Recognizing a strand surface on elicitor-responsive protein 3

A helical binder lying across beta strands has a mixed chemical problem to solve. At this site, aromatic rings and a methionine sit among charged side chains and exposed backbone groups, so covering the nonpolar surface also means accommodating its polar neighbours. The target is elicitor-responsive protein 3 isoform X2 from Cryptomeria japonica, and the design is a 70-residue minibinder.

Target sequence: MDGYGSLNPVLEITVHGCSKLKNMSFFTKQHPYVWLDYVGMEFRTTTHKEGGNNPTYNQKYYFRLIEDVDQLDVHVYSKNSVATDTFIGSGRVYLQRVLSVGYDETAWPIVDKHKKFAGEVKLSMAILQSEANLIAGKNYKNCT

Starting binder sequence: MIEELMREFLEEKAEEIEDEDDLFIYNASKLTAFYLIDKLPLSEEEKEELKELFKKVYFEVFEEWEEENQ

Predicted structure:
């Protein structure tokens, strides 16, 4: 058993929003959401109803860092009421900067299924040192 | 039976979402669940099945919550 307080650092990703999203709906604004996948740990944002090409979220997600895994996948879909959600695009987010410097704020390009530019996803990423605080579900304002 | 327990827990947490701290608690429940599943005296196949089940329920409950709160 690894010790308490020796757990791997936690990656915090804030999904700020998207810009320049390819519009898949001819007559109406699309309803985008962002999907994050880090080695099978998956999260999605809420749907920005009628968010169109430039949705905003400002939602945070936390991942247990895995040694030697320095990338994660991002996907953007548009929510449909009864049909399968529409794929807008996907991209690869590289963690080298946040791992080396502790912070990274970058707009990451995504491409559609034909490998054409489909927009950008703006993320802020930070390394946090307290996995125990996240697991407990309590906000320890004085992390030490 | 375990699926129902997962769903009840996740529905309770989803109903509590009012701000970013509450959303964080919902999101963190998966991290906690996977950590606990990894500690169980189960085969790797059984652990994977439990993780997939929790993930399925997690997203089902999240989507229901979203539909009711948007």
């Amino acid at each position: 058993m690894d010790g308490y307080g020796s757990l791997n650092p936690v990656l915090e990703i804030t999904v700020h929003g998207c810009s320049k999203l390819k519009n898949m709906s001819f007559f109406t604004k699309q309803h985008p959401y962002v999907w994050l996948d880090y080695v099978g740990m998956e999260f999605r944002t809420t749907t920005h109803k009628e968010g169109g090409n430039n949705p905003t979220y400002n939602q945070k997600y936390y991942f247990r860092l895995i040694e030697d895994v320095d990338q994660l996948d991002v996907h953007v879909y548009s929510k449909n009421s009864v049909a399968t959600d529409t794929f807008i695009g996907s991209g690869r987010v590289y963690l080298q900067r946040v791992l080396s410097v502790g912070y990274d704020e970058t707009a990451w390009p995504i491409v559609d299924k034909h490998k054409k530019f489909a927009g950008e996803v703006k993320l802020s990423m930070a390394i946090l040192q307290s996995e125990a605080n996240l697991i407990a579900g309590k906000n320890y304002k004085n992390c030490t | 039976m375990i699926e129902e327990l997962m769903r009840e827990f996740l529905e309770e947490k989803a109903e509590e979402i009012e701000d970013e701290d509450d959303l964080f608690i919902y999101n963190a429940s998966k991290l906690t669940a996977f950590y606990l599943i990894d500690k169980l005296p189960l085969s790797e196949e059984e652990k994977e099945e439990l993780k997939e089940l929790f993930k399925k329920v997690y997203f089902e409950v999240f989507e229901e919550w979203e539909e009711e709160n948007q």

All structures here are models, and every effect on binding is computed from them rather than measured.

At the start, the binder's helix 2 places Phe24 against target Tyr62 and Leu134, while its Asn27 and Lys30 hydrogen-bond to the target backbone. Helix 3 places Tyr58, Phe59 and Phe62 along target Phe43 to Thr46. Each round makes substitutions in the parent, the best binder so far.

Round 1 introduces Glu64Lys + Glu66Asp, and computed binding goes up. On helix 3, the shorter Asp66 keeps the salt bridge to target Arg44 and the hydrogen bonds to target Thr47. Binder position 64 has no steady contact either way, though nearby Glu67 gains a salt bridge to target Lys79. Aspartate may hold the same network with less flexibility, but its contribution is not isolated. Both substitutions are carried forward.

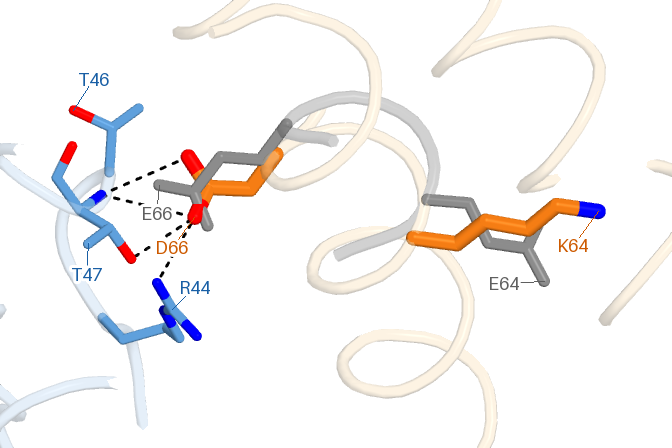
Glu66Asp + Glu64Lys, with old side chains gray, new ones orange, and target Arg44, Thr46 and Thr47 blue. Throughout, dashed lines are the polar contacts of just the one model drawn; only those that persist from model to model count as bonds in the text.

In round 2, Phe24Ser + Phe59Leu is predicted to be beneficial. Ser24 gives up the ring's packing on target Tyr62 and Leu134, and binder Ala28 now meets that tyrosine. Leu59 retains target Trp35 and Arg44 but leaves target Glu42 and Phe43. Smaller side chains may let the helices settle more comfortably. This variant becomes the parent.

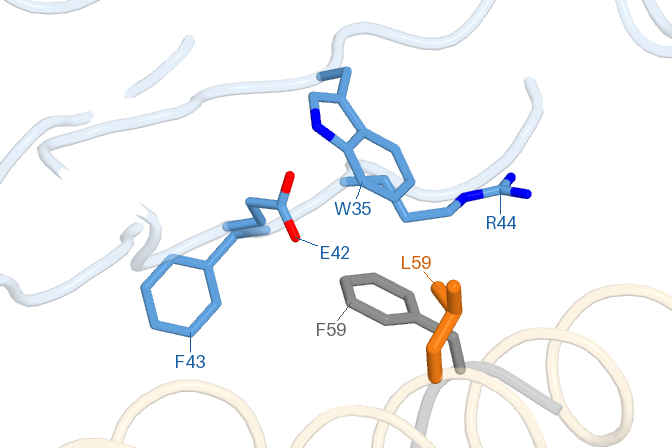
Phe59Leu beside target Trp35, Glu42, Phe43 and Arg44.

Lys30Gln + Leu31Ala, in round 3, is expected to give a stronger binder. Gln30 preserves the hydrogen bond to the backbone of target Glu42 and the packing on target Phe43, now without a charge. Ala31 rests on target Tyr62, whereas leucine reached target Val10, Arg64 and Glu131. Binder Tyr35 picks up target Arg64, and binder Lys55 gains a salt bridge to target Glu42. The pair is kept.

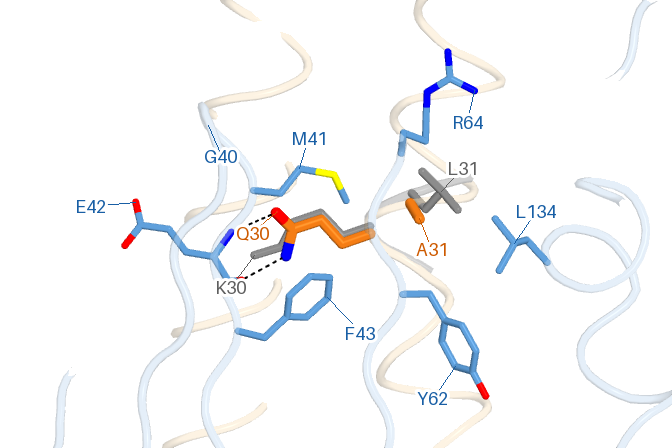
Leu31Ala + Lys30Gln with target residues including Glu42, Phe43, Tyr62 and Arg64.

Round 4 tries Ser24Asn + Tyr35Met, which is predicted to be neutral. Asn24 adds a hydrogen bond to the backbone of target Lys60, and Met35 extends the contact with target Arg64 to target Glu131 and Ile135. Extra contacts need not improve a design, and the parent stays.

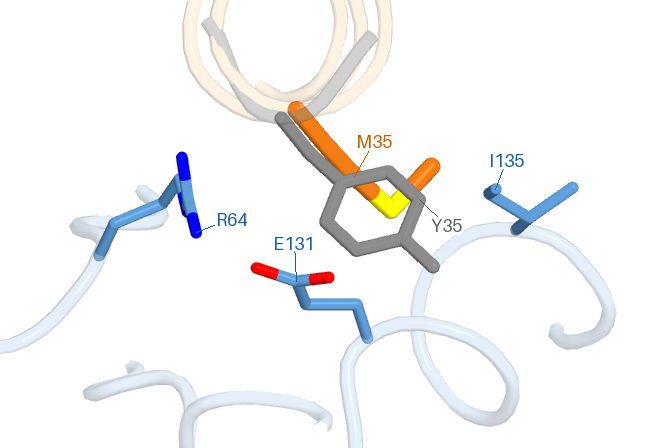
Tyr35Met near target Arg64, Glu131 and Ile135.

With Gln30Glu + Gln70Trp in round 5, computed binding goes down sharply. Glu30 keeps the backbone hydrogen bond to target Glu42 but brings a negative charge toward that acidic residue, a plausible cost. At the binder's tip, Trp70 spreads from target Lys49 onto target His31, Thr47 and Lys79. Either substitution could be responsible, and neither is kept.

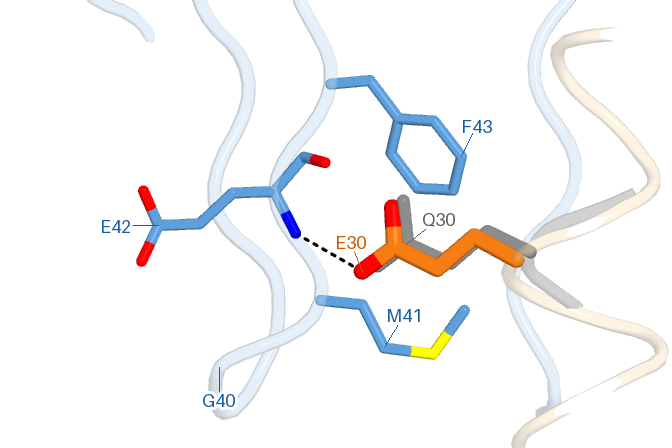
Gln30Glu alongside target Gly40, Met41, Glu42 and Phe43.

The round 6 variant, Leu23Arg + Ser24Gly, is expected to be a weaker binder and is set aside. Arg23 packs on target Gln59 as leucine does, and Gly24, like serine, only grazes the surface. The contacts explain little, although glycine generally makes a helix less stable.

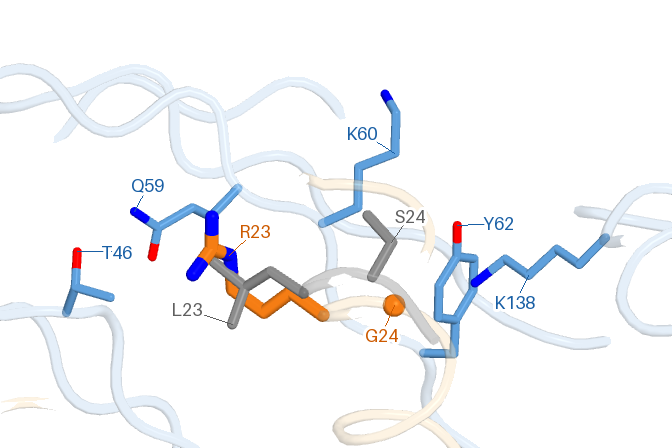
Leu23Arg + Ser24Gly with target residues including Gln59, Lys60 and Tyr62.

Round 7 brings Glu20Lys + Lys55Ser, predicted to be strongly deleterious. Binder position 20 is peripheral with either charge. Lys55 on helix 3, however, forms a salt bridge with target Glu42 and a hydrogen bond to the backbone of target Gly40, and the short serine makes neither. That loss is the likelier cause, and the parent stands.

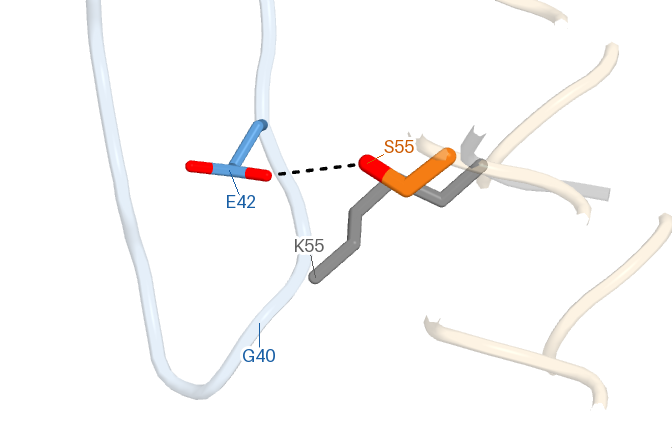
Lys55Ser opposite target Gly40 and Glu42.

Ser24Ala + Tyr58Trp leaves computed binding about level in round 8. Ala24 remains at the margin of the interface, and Trp58 packs on target Phe43 as tyrosine does. Binder Glu63 switches its salt bridge from target Lys79 to target Arg44. There appears to be room for a larger ring, but the pair is not adopted.

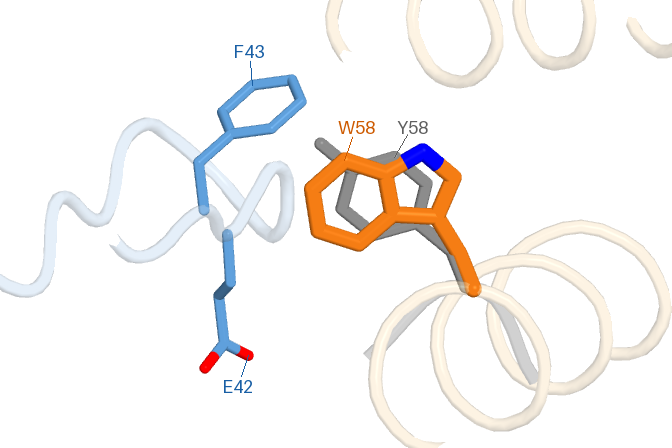
Tyr58Trp next to target Glu42 and Phe43.

In round 9, Asp22Gln + Leu59Phe is expected to make a much weaker binder. The restored Phe59 adds target Phe43 and Arg44 to leucine's current partners, target Trp35 and Glu42, while binder Glu67 loses its salt bridge to target Lys79. Together with round 2, this suggests that a rigid ring fits poorly here. Binder position 22 has no steady contact, but its lost charge could also matter. Both are dropped.

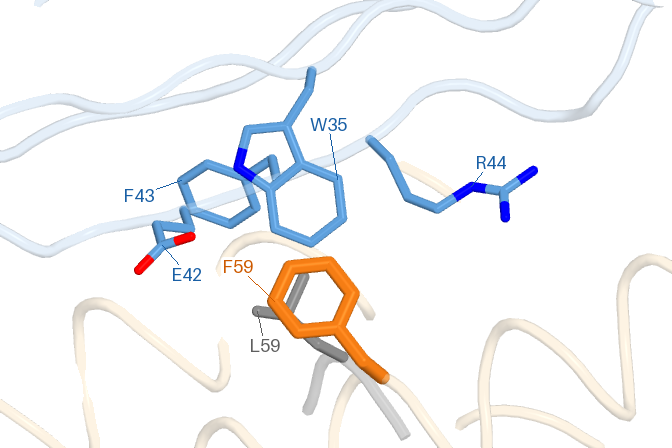
Leu59Phe among target Trp35, Glu42, Phe43 and Arg44.

Round 10 tests Leu23Ser + Glu63Phe, and computed binding falls steeply. In the parent, Leu23 packs on target Gln59 and Glu63 pairs with target Lys79, so the substitutions remove a nonpolar contact from one helix and a charge from the other. The variant cannot be placed reliably on the target and is discarded.

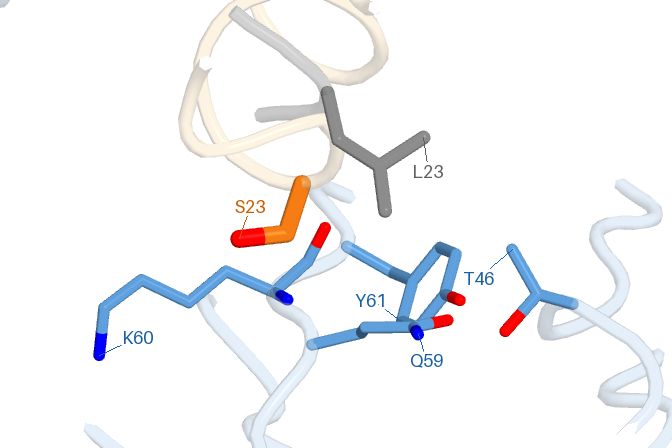
Leu23Ser, laid onto the parent's pose, with target Thr46, Gln59, Lys60 and Tyr61.

Asp22Trp + Tyr35Glu, in round 11, is predicted to be highly deleterious and is not kept. It puts a bulky ring at a binder position with no steady partner and replaces the tyrosine lying on target Arg64 with an acid. The modelled placement is too uncertain to show what either new side chain does.

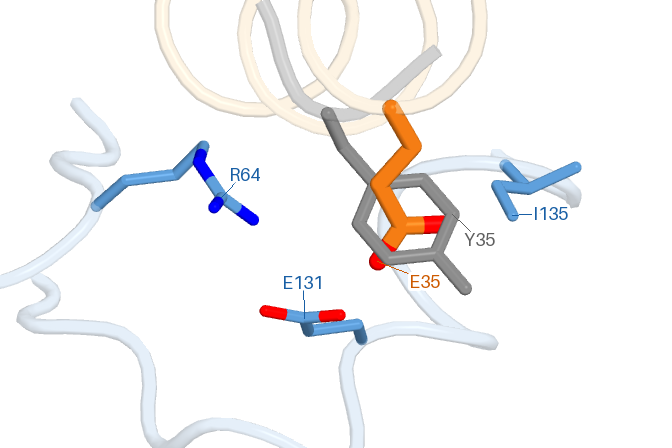
Tyr35Glu, overlaid on the parent's pose, near target Arg64, Glu131 and Ile135.

For Gln30Arg + Leu59Ile in round 12, the expectation is a far weaker binder. Arginine adds length and charge where Gln30 meets the backbone of target Glu42, and isoleucine moves the branch point of the side chain lying on target Trp35. With no dependable model of the complex, these remain possible causes only. The parent is unchanged.

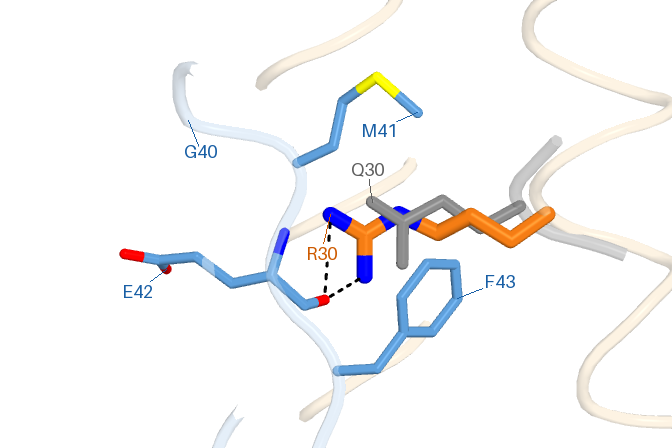
Gln30Arg with target Gly40, Met41, Glu42 and Phe43.

Round 13 makes Leu23Trp + Phe34Asp, and computed binding goes down by a wide margin. Trp23 keeps target Gln59 and also reaches target Thr46, but Asp34 scarcely meets target Met41, which phenylalanine covers. A carboxylate is a poor partner for methionine, so the lost nonpolar packing may be the main cost. The pair is rejected.

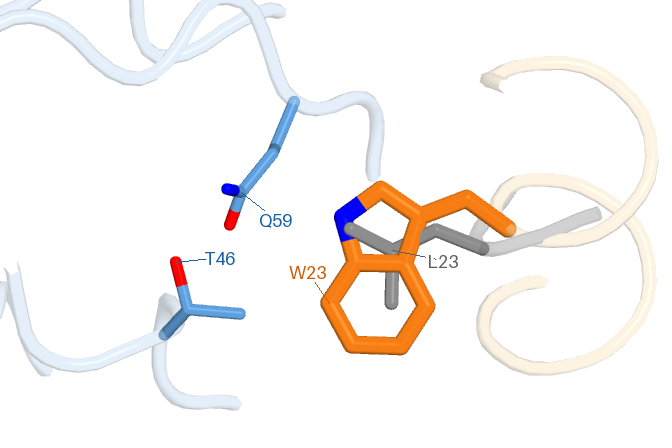
Leu23Trp beside target Thr46 and Gln59.

In round 14, Tyr58Gln + Glu63Asp is predicted to be deleterious. Gln58 loses the ring's packing on target Phe43. Asp63 pairs with target Arg44 instead of target Lys79, which also loses its bridge to binder Glu67. Either the missing aromatic contact or the rearranged charges could account for the result, and the parent remains.

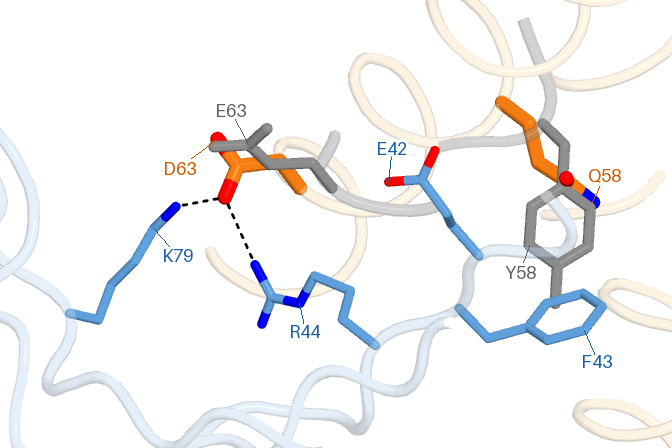
Glu63Asp + Tyr58Gln with target Glu42, Phe43, Arg44 and Lys79.

Ile25Val + Gln30Lys, the round 15 pair, is expected to yield a much weaker binder. Binder position 25 has no steady contact before or after, and Lys30 keeps glutamine's partners. Elsewhere, binder Lys55 loses its hydrogen bond to target Gly40, and binder Tyr35 leaves target Arg64. The effect may be indirect, and it agrees with round 3 in pointing toward glutamine over lysine. Neither substitution is retained.

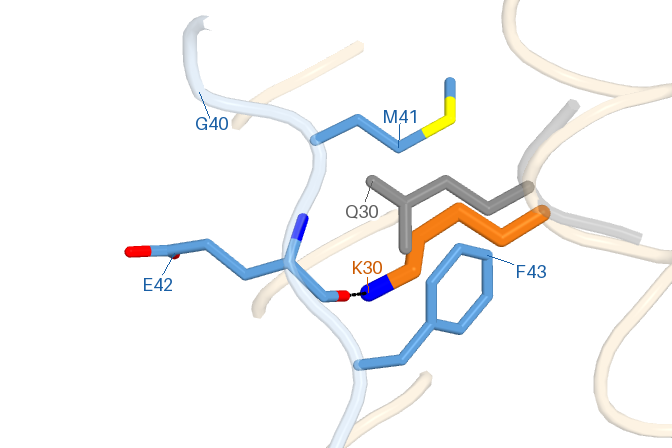
Gln30Lys near target Gly40, Met41, Glu42 and Phe43.

Round 16 introduces Ile25Tyr + Leu59Asp, and computed binding drops greatly. Tyr25 gains a contact with target Gly137, but Asp59 exchanges packing on target Trp35 for a negative charge close to target Glu42. Repulsion and lost nonpolar contact offer a likely explanation. The variant is set aside.

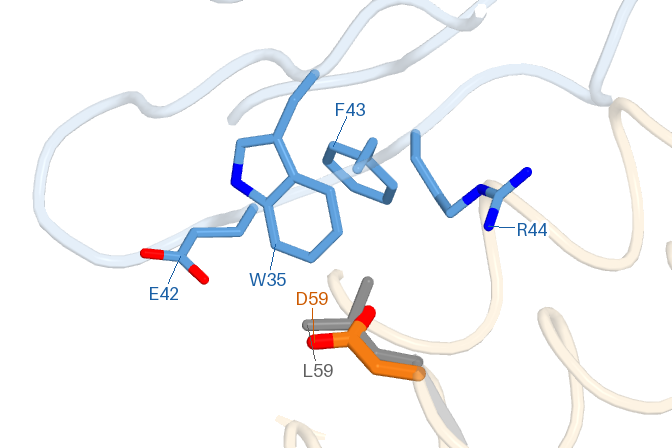
Leu59Asp facing target Trp35, Glu42, Phe43 and Arg44.

In round 17, Lys13Leu + Tyr58His is predicted to be beneficial. Position 13, on the binder's helix 1, makes no steady contact with either side chain, and His58 keeps a smaller ring on target Phe43. Binder Ile25 and Ala28 gain target Lys138 and Leu134 respectively. Yet binder Gln30 loses its backbone hydrogen bond, and binder Lys51 approaches the like charge of target Arg64. These mixed shifts do not clearly explain the gain. The variant becomes the parent.

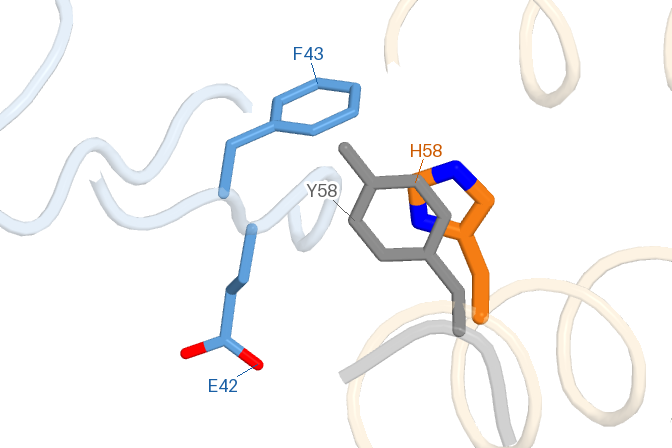
Tyr58His beside target Glu42 and Phe43.

With Tyr35Leu + Leu59Met in round 18, computed binding is essentially unchanged. Leu35 keeps target Glu131 and adds target Leu7. Met59 adds target Glu42 and Phe43 to target Trp35 and Arg44, the same set that phenylalanine touches, which suggests that shape or flexibility matters more than reach. The parent is retained.

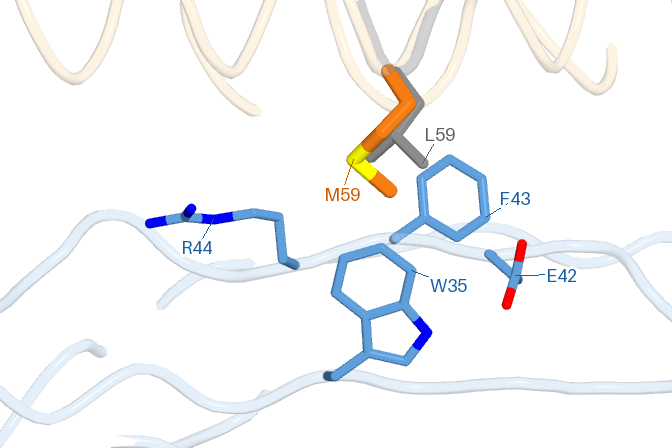
Leu59Met among target Trp35, Glu42, Phe43 and Arg44.

Round 19 tries Asn27Thr + Lys51Asn, expected to be a far weaker binder. Thr27 preserves the hydrogen bond to the backbone of target Lys60 and the packing on target Tyr61, while Asn51 removes a positive charge near target Arg64. The contacts do not account for the loss, and the pair is dropped.

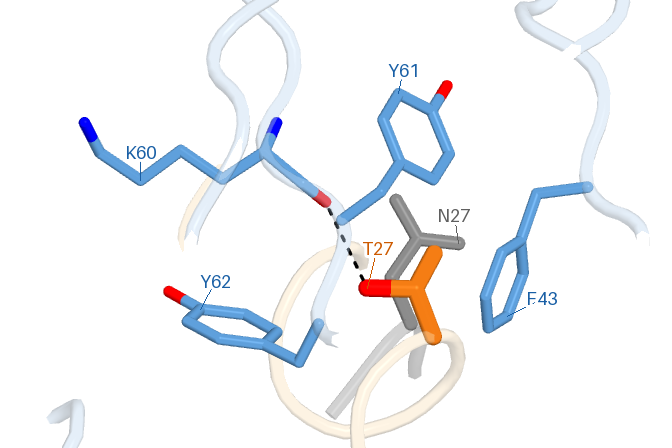
Asn27Thr with target Phe43, Lys60, Tyr61 and Tyr62.

The best design is therefore that of round 17, carrying Lys13Leu + Phe24Ser + Lys30Gln + Leu31Ala + Tyr58His + Phe59Leu + Glu64Lys + Glu66Asp. It is expected to be a much stronger binder than the starting design, and its interface is modelled with confidence.

Final binder sequence: MIEELMREFLEELAEEIEDEDDLSIYNASQATAFYLIDKLPLSEEEKEELKELFKKVHLEVFEKWDEENQ

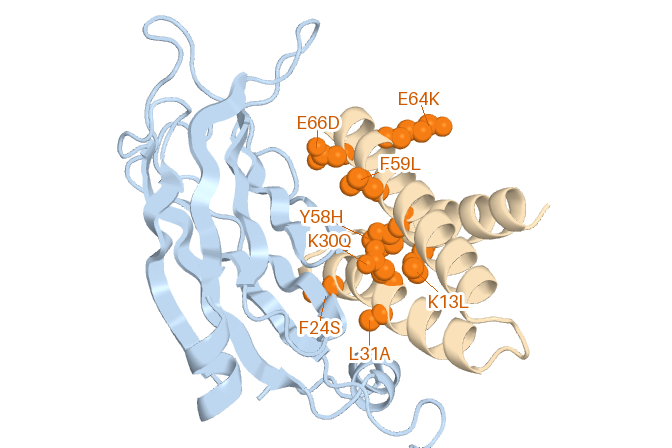
The final complex, with the target pale blue, the binder pale orange, and side chains that differ from the start as orange spheres.

Because substitutions come in pairs, the preferences of single positions are inferences. On the binder's helix 3, the predictions favor a ring at 58, such as histidine, against target Phe43, and leucine or methionine at 59 against target Trp35. They also favor Lys55 reaching the backbone of target Gly40, and Asp66 linking target Arg44 and Thr47. Binder Phe62 and Trp65 cover target Thr46, though neither is ever varied.

On helix 2, the favored arrangement has Leu23 on target Gln59, Asn27 at the backbone of target Lys60, uncharged Gln30 on target Phe43, and Phe34 on target Met41. Small residues suit binder positions 24 and 31, and Asp22, which ends up paired with target Lys138, appears worth keeping. The predictions argue against a charge at binder position 30, acids at 34, 35 or 59, phenylalanine at 59, glycine at 24, and a short side chain at 55. Overall, they favor modest side chains matched to the local chemistry over bulk that merely touches more of the target.